# Fitting a minibinder to a mycobacterial SMP-30/gluconolactonase/LRE-like protein

How do you cover a surface where leucines and a phenylalanine lie among aspartates, lysines and histidines? Nonpolar groups benefit from being shielded from water, while their charged neighbors need new partners if that water is taken away. This is the problem posed by our target, the SMP-30/Gluconolactonase/LRE-like region domain-containing protein from a Mycobacterium species.

Here is the target sequence, possibly a single domain of the protein: MKRVLRLARGSASPTALPFNAIDPNGVAVDFNDGLYIVDSGGKQVLELAPGATTPTVLPFTGLKLPTRVSVDTSGRVYVVDLHTNRVLEWDRGASVPIVLPFNDLKDPSSVTVDSTGNVYVDDGLHFRILKLPVQ

And here is our starting design, an 85-residue helical minibinder: MSEEREFARERIREVFEEFARQFGRPPTREDLAAMFQRFYRQLPKPVRQVYMEALQEFLLGQAGLSPEEVDDFLEENFGVFTQER

Co-folded model of the target and the binder:
Amino acid sequence: MKRVLRLARGSASPTALPFNAIDPNGVAVDFNDGLYIVDSGGKQVLELAPGATTPTVLPFTGLKLPTRVSVDTSGRVYVVDLHTNRVLEWDRGASVPIVLPFNDLKDPSSVTVDSTGNVYVDDGLHFRILKLPVQ
Amino acid sequence: MSEEREFARERIREVFEEFARQFGRPPTREDLAAMFQRFYRQLPKPVRQVYMEALQEFLLGQAGLSPEEVDDFLEENFGVFTQER
Repeated sequence: MKRVLRLARGSASPTALPFNAIDPNGVAVDFNDGLYIVDSGGKQVLELAPGATTPTVLPFTGLKLPTRVSVDTSGRVYVVDLHTNRVLEWDRGASVPIVLPFNDLKDPSSVTVDSTGNVYVDDGLHFRILKLPVQ
Repeated sequence: MSEEREFARERIREVFEEFARQFGRPPTREDLAAMFQRFYRQLPKPVRQVYMEALQEFLLGQAGLSPEEVDDFLEENFGVFTQER
């Protein structure tokens, strides 16, 4: 069994979180302490609301090899799919995510979002960082 | 052939091709080691094994290394990997 652990500040030992993932990778925390993980083995992204005991599956359908997740201050969720060389964005409430218009990514290795909403991607095989300005 | 194995084969080939495109020369052994290690570290653990099998295949075939040279390359750059197959 693969686990997602949390170490509370000041605690001597971590506790397991109830994600039930097949192969967990990438983790992010939103402004309200909601947790997000990428389950690469399950080809899904999971959300655990603060205090919840059951995660929900976010509507990222068709993922092939998700590896990283990030979340912005508005609660939008960003996922790297390493197999398709894409970064997807899901706006909370939308029924489907969109593919962000990063042109010609090769082996994207990370995604992060600043407080203004600009999205940054490490375009790994091209040895560059790309910025998608906030729309 | 599994989707993961075909993915691994494609990405190994792309490392070689992209290096030549960006730098105007074929990669050295050190260049290859660094680039293969960088990508390997991004992979989820289950996919890493498939990747290493494809890399071994590439090194024996297209890179033309002897079995002994492949074992040395993998041991030096990824730890002991061969012999359990």

Every structure and outcome we discuss is a model's prediction, and none has been checked by experiment. Each trial mutates the best binder so far, which we call the baseline.

## Trial 1: R11L and F39E

Together, R11L and F39E are strongly disfavored by the calculation. In helix 1, R11 forms a salt bridge with target D107 and hydrogen-bonds to target N85 and the backbone of L82 and H83. In helix 2, F39 rests against target L82 and D107. The mutant cannot be placed reliably, perhaps because D107 loses a positive partner and gains a negative neighbor.

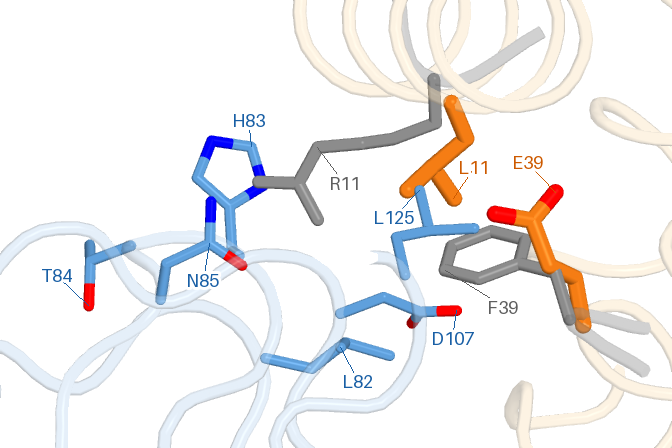
R11L and F39E near target L82, H83, N85 and D107, with old side chains gray, new ones orange and target residues blue. Here and below, any dashes link polar atoms that lie close in one sampled model; only those that persist from model to model count as bonds in the text.

## Trial 2: Q22H

Q22H is predicted to bind better and becomes the baseline. The glutamine, in helix 1, only grazes target L125, H126 and F127, whereas histidine settles against F127. Its flat ring plausibly makes a better partner for the phenylalanine.

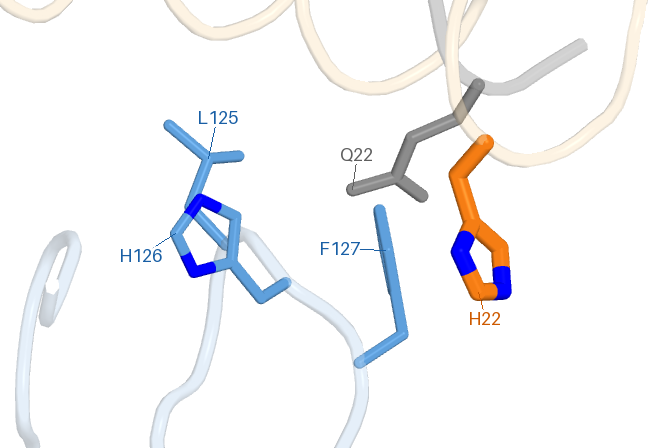
Q22H beside target L125, H126 and F127.

## Trial 3: M35Q and F39Q

The helix 2 pair M35Q and F39Q ranks higher, so we keep both. Position 35 stays against target F127. Position 39 trades packing on target L82 and D107 for a hydrogen bond to D107, which binder R38 and Q42 now engage too. An amide may suit that aspartate better than a nonpolar ring, though we cannot divide the credit between the mutations.

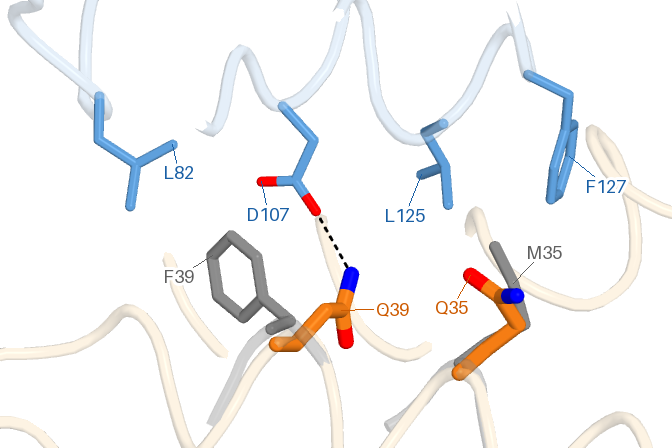
M35Q and F39Q with target L82, D107, L125 and F127.

## Trial 4: Q42R

Q42R leaves the ranking essentially unchanged, and the baseline stands. At this helix 2 position, arginine still touches target L82, adds S109, and turns a hydrogen bond with D107 into a salt bridge. Binder R11 and R38 already pair with that aspartate, so further positive charge may have little to offer.

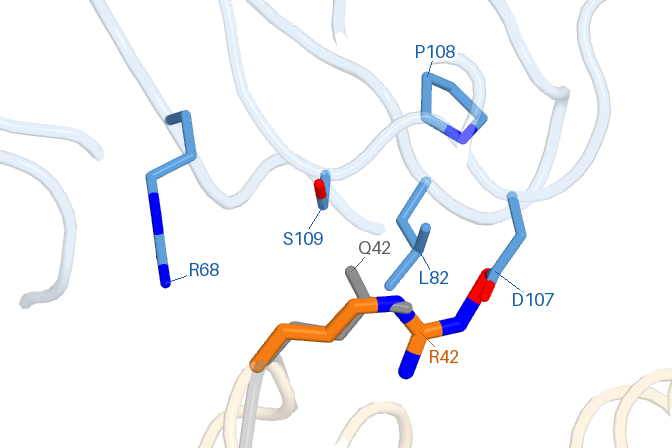
Q42R near target L82, D107 and S109.

## Trial 5: R11N and V15W

With R11N and V15W in helix 1, we see a large predicted loss. Asparagine is short and neutral, a poor stand-in for the arginine reaching target D107. Tryptophan adds bulk where valine just brushes target L125. Either could be responsible, and there is no dependable modelled complex to inspect.

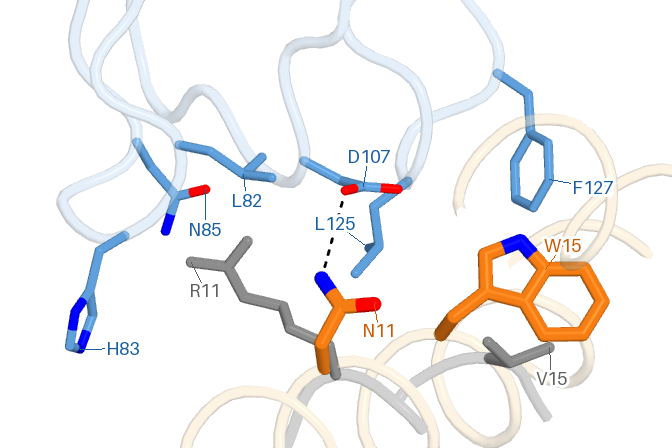
R11N and V15W near target L82, H83, D107 and L125.

## Trial 6: E18M and F19V

E18M with F19V is predicted to bind more weakly. Methionine extends the contact of position 18 from target L125 to H126, but valine hardly reaches target F127, where F19 packed. Binder F23 loses F127 too, and Q42 loses its hydrogen bond to target D107. Thinner cover over F127 may outweigh the added packing along helix 1.

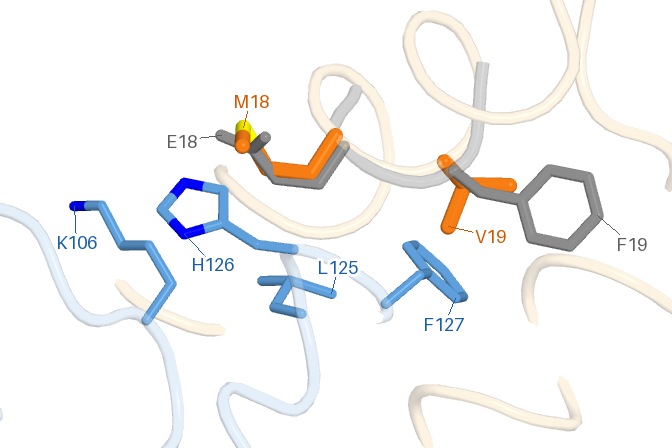
E18M and F19V with target L125, H126 and F127.

## Trial 7: E14G and Q35E

E14G and Q35E rank about level with the baseline and are not adopted. Glycine gives up the salt bridge from helix 1 to target K106, but binder E10 takes it over, which may cushion the change. Position 35 still lies against target F127, while binder Q39 loses its hydrogen bond to target D107.

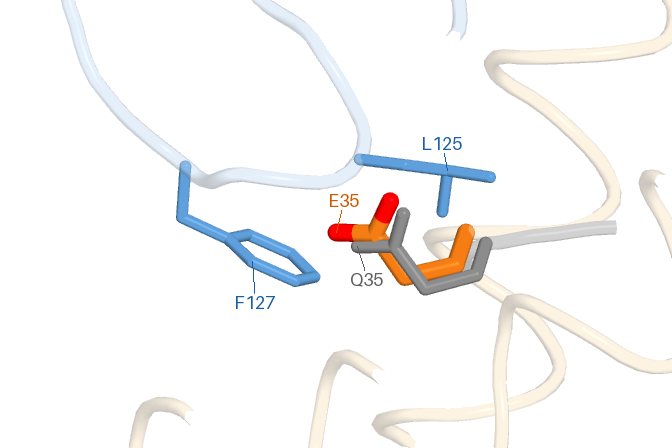
Q35E beside target L125 and F127.

## Trial 8: R38K and P44Q

R38K plus P44Q brings no clear predicted gain or loss, so the baseline stays. Lysine keeps the positive charge but pairs with target D122 instead of D107. In the loop after helix 2, proline packs against target N25, S40, L65 and T67; glutamine retains only N25, adding a hydrogen bond. Binder Q42 shifts from target D107 toward N25 and T67. These exchanges seem to balance.

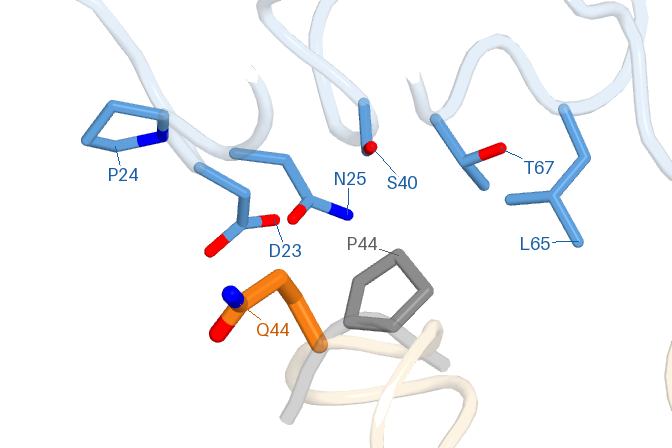
P44Q among target N25, S40, L65 and T67.

## Trial 9: E3R and R38E

The charge reversals E3R and R38E rank far lower. In the baseline, E3 in helix 1 pairs with target K64, and R38 with target D107. The mutant has no trustworthy placement. Both attractions could become repulsions, though we cannot say which matters more.

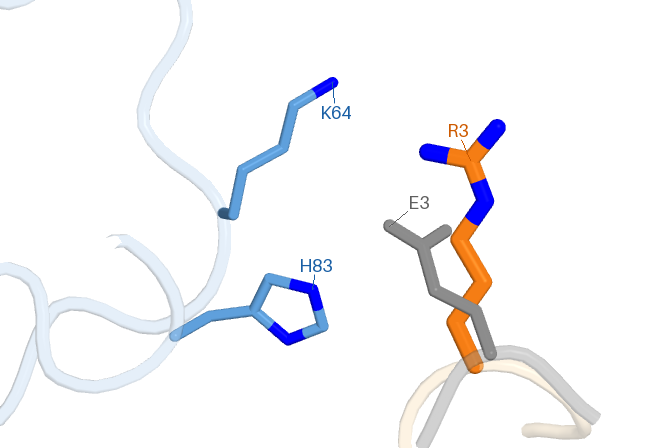
E3R near target K64 and H83.

## Trial 10: H22E and P44Q

H22E with P44Q is disfavored by the calculation. Glutamate still touches target F127, and Q44 again hydrogen-bonds to target N25 at the expense of proline's broader packing. Since P44Q was tolerated alongside R38K, suspicion falls on H22E: a carboxylate is probably a poorer neighbor for F127 than a ring.

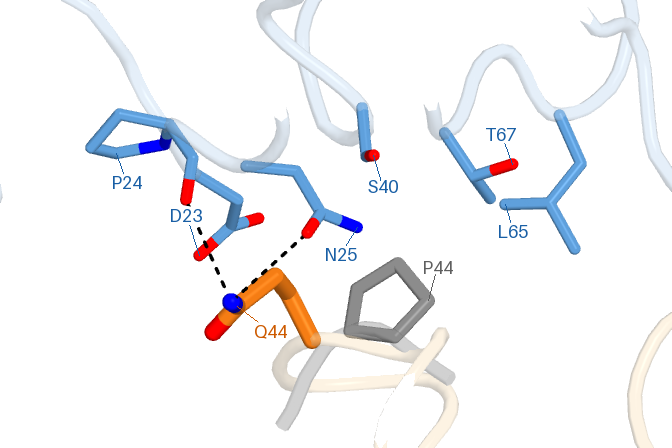
P44Q with target D23, N25, S40, L65 and T67.

## Trial 11: R38D and P44G

R38D and P44G are predicted to bind much more weakly. Aspartate holds no lasting contact where arginine reached target D107 and G124, and glycine only skims target D23 and N25. Binder Q42 also loses its hydrogen bond to D107. Lost charge pairing, lost packing and a looser loop could all contribute.

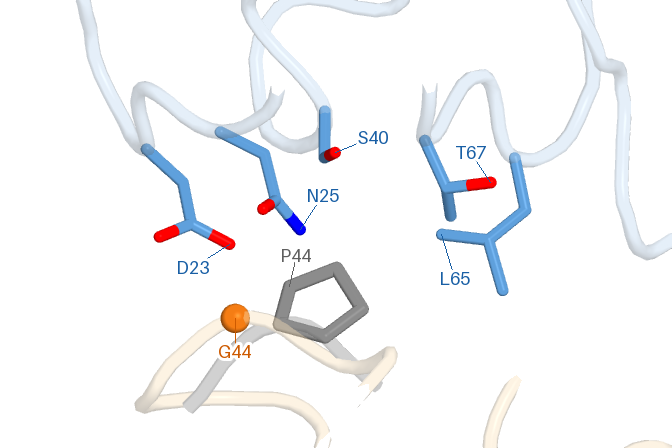
P44G near target D23, N25, S40 and L65.

## Trial 12: E3P and L43I

E3P with L43I gives a predicted loss. Proline drops the salt bridge to target K64 and most of the contact with H83. Loop position 43 is marginal before and after, just reaching target L82, although neighboring binder P44 slips off target N25. The missing charge pair is a plausible cause, but it is not isolated here.

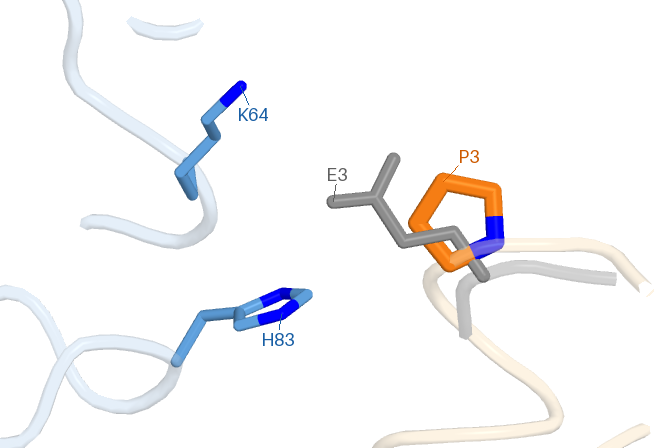
E3P beside target K64 and H83.

## Trial 13: P46G and V47A

The calculation favors P46G and V47A, and both enter the baseline. In helix 3, packing on target D23 by proline gives way to a backbone hydrogen bond from glycine. Position 47 remains peripheral, brushing target D23 instead of L65.

Elsewhere, binder E3 gains a hydrogen bond to target H83, and Q42 gains backbone-mediated ones with target N25 and P108, while R11 loses its bonds to target L82, H83 and N85. Smaller residues may let the binder reseat, and glycine has a backbone NH that proline lacks.

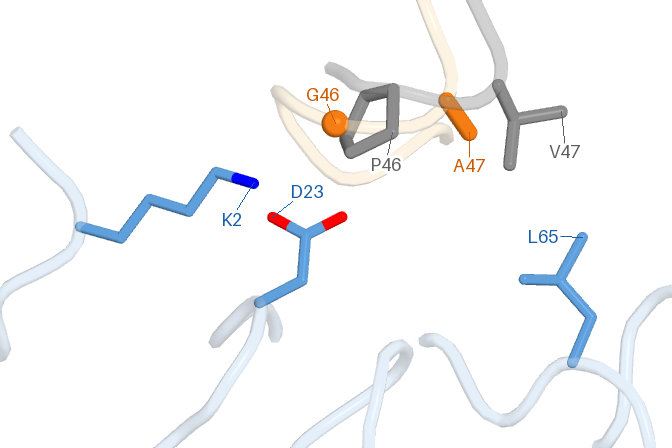
P46G and V47A near target K2, D23 and L65.

## Trial 14: F7I and H22W

F7I and H22W rank lower than this new baseline. Tryptophan covers target H126 as well as F127. However, F7 spans target L65, L82 and H83, and isoleucine keeps only H83, which binder E3 now leaves. The larger ring at 22 may fail to compensate, or may carry its own cost.

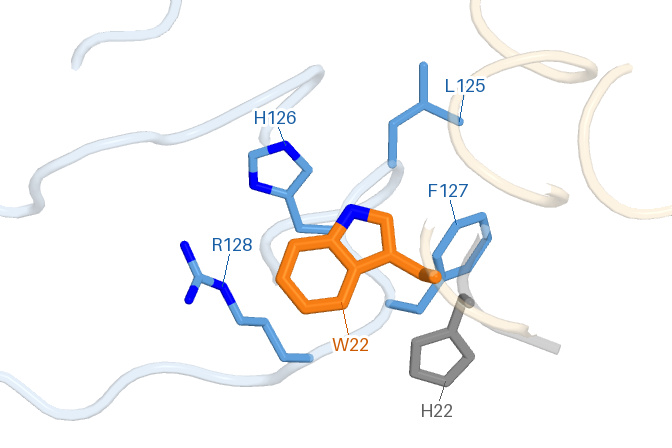
H22W with target L125, H126 and F127.

## Trial 15: R41S and Q42N

In helix 2, R41S and Q42N produce a large predicted loss. Serine gives up a faint contact with target R68. The shorter asparagine keeps the backbone hydrogen bond to target N25 but loses P108 and S109. Binder E3 and F7 also lose contacts, suggesting a wider shift, since the local changes hardly explain so large a drop.

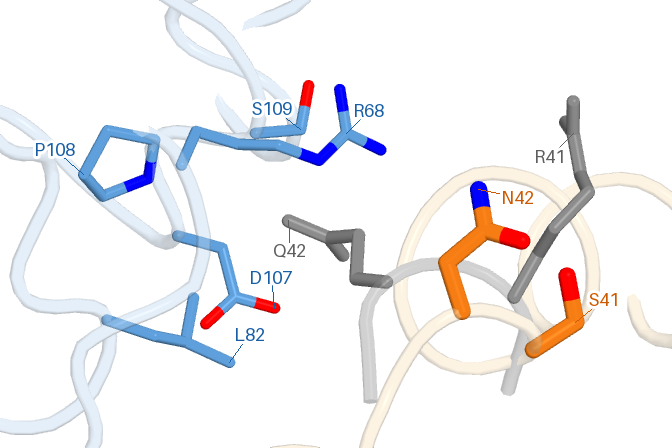
R41S and Q42N near target R68, P108 and S109.

## Trial 16: E18Y and G46Q

E18Y with G46Q is predicted to bind worse. Tyrosine adds target K106 and H126 to the contact with L125, and Q46 preserves the backbone hydrogen bond to target D23. The contacts do not explain this outcome: touching more of the target is no guarantee of improvement.

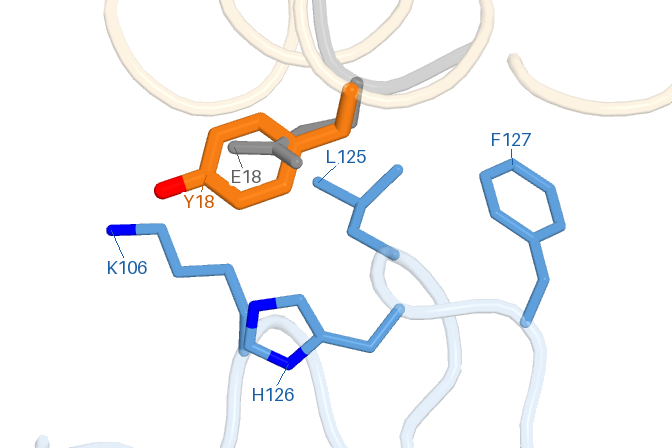
E18Y beside target K106, L125 and H126.

## Trial 17: F23L

On its own, F23L ranks lower. The binder's phenylalanine, in helix 1, lies against target F127, while leucine finds no stable contact. Binder E3 also loses its hydrogen bond to target H83. Hydrophobicity alone seems insufficient here, and the ring's reach or shape probably matters.

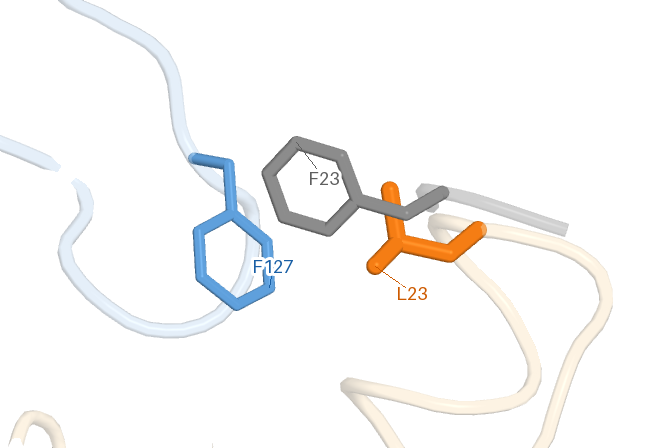
F23L opposite target F127.

## Trial 18: F7V and E14Q

F7V and E14Q are disfavored. Valine, like isoleucine, keeps target H83 but loses L65 and L82, and binder E3 again leaves H83. Q14 touches target K106 without a salt bridge, which binder E18 supplies instead. With that charge pair replaced, the smaller side chain at 7 is the likelier cause.

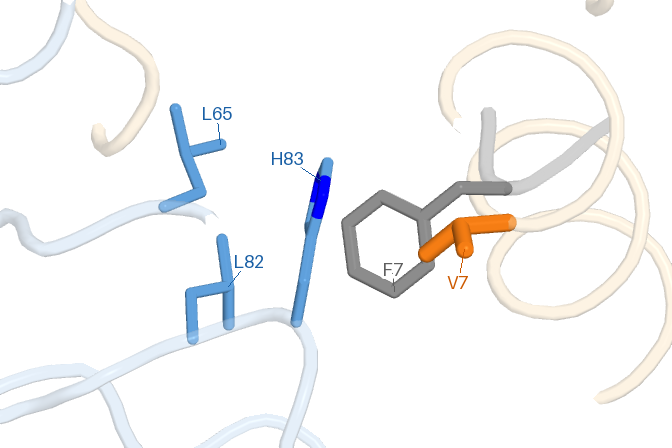
F7V near target L65, L82 and H83.

## What this target wants from a binder

The best design comes from trial 13 and carries Q22H, M35Q, F39Q, P46G and V47A. It ranks far above the start, with a confidently predicted interface.

Its sequence is: MSEEREFARERIREVFEEFARHFGRPPTREDLAAQFQRQYRQLPKGARQVYMEALQEFLLGQAGLSPEEVDDFLEENFGVFTQER

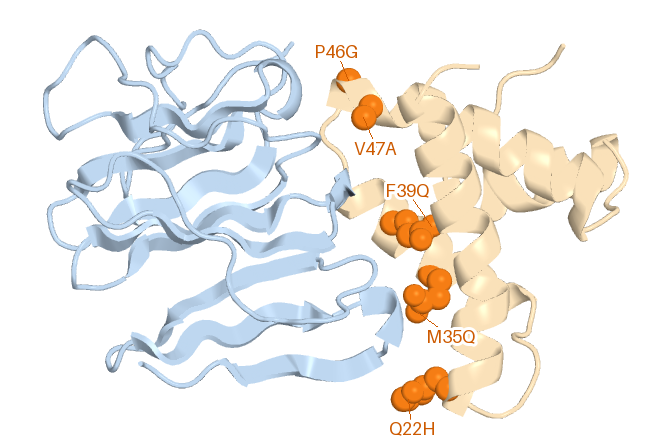
The final complex, with the target pale blue, the binder pale orange and side chains that differ from the start as orange spheres.

The predictions favor rings over the target's nonpolar patches: binder F7 across target L65, L82 and H83, and binder F19, H22 and F23 around target F127. At target D107, they favor positive charges and hydrogen-bond donors, supplied by binder R11, R38 and Q39. Lysine appears tolerable at 38, and another arginine at 42 adds nothing evident.

Around these, the favored design has glutamine at 42 reaching target P108 and S109, proline at 44 against target S40 and L65, and a small residue at 46 whose backbone meets target D23. Binder E3 meets target H83, and E14 pairs with target K106, a job that nearby glutamates can assume.

The calculations argue against replacing R11, putting acids at 38, shrinking the phenylalanines at 7, 19 and 23 or shortening Q42, and they show no reward for simply adding bulk at 18. Most of those lessons come from paired mutations, so the clearest single-position preferences are for histidine over glutamine at 22 and phenylalanine over leucine at 23, both facing target F127.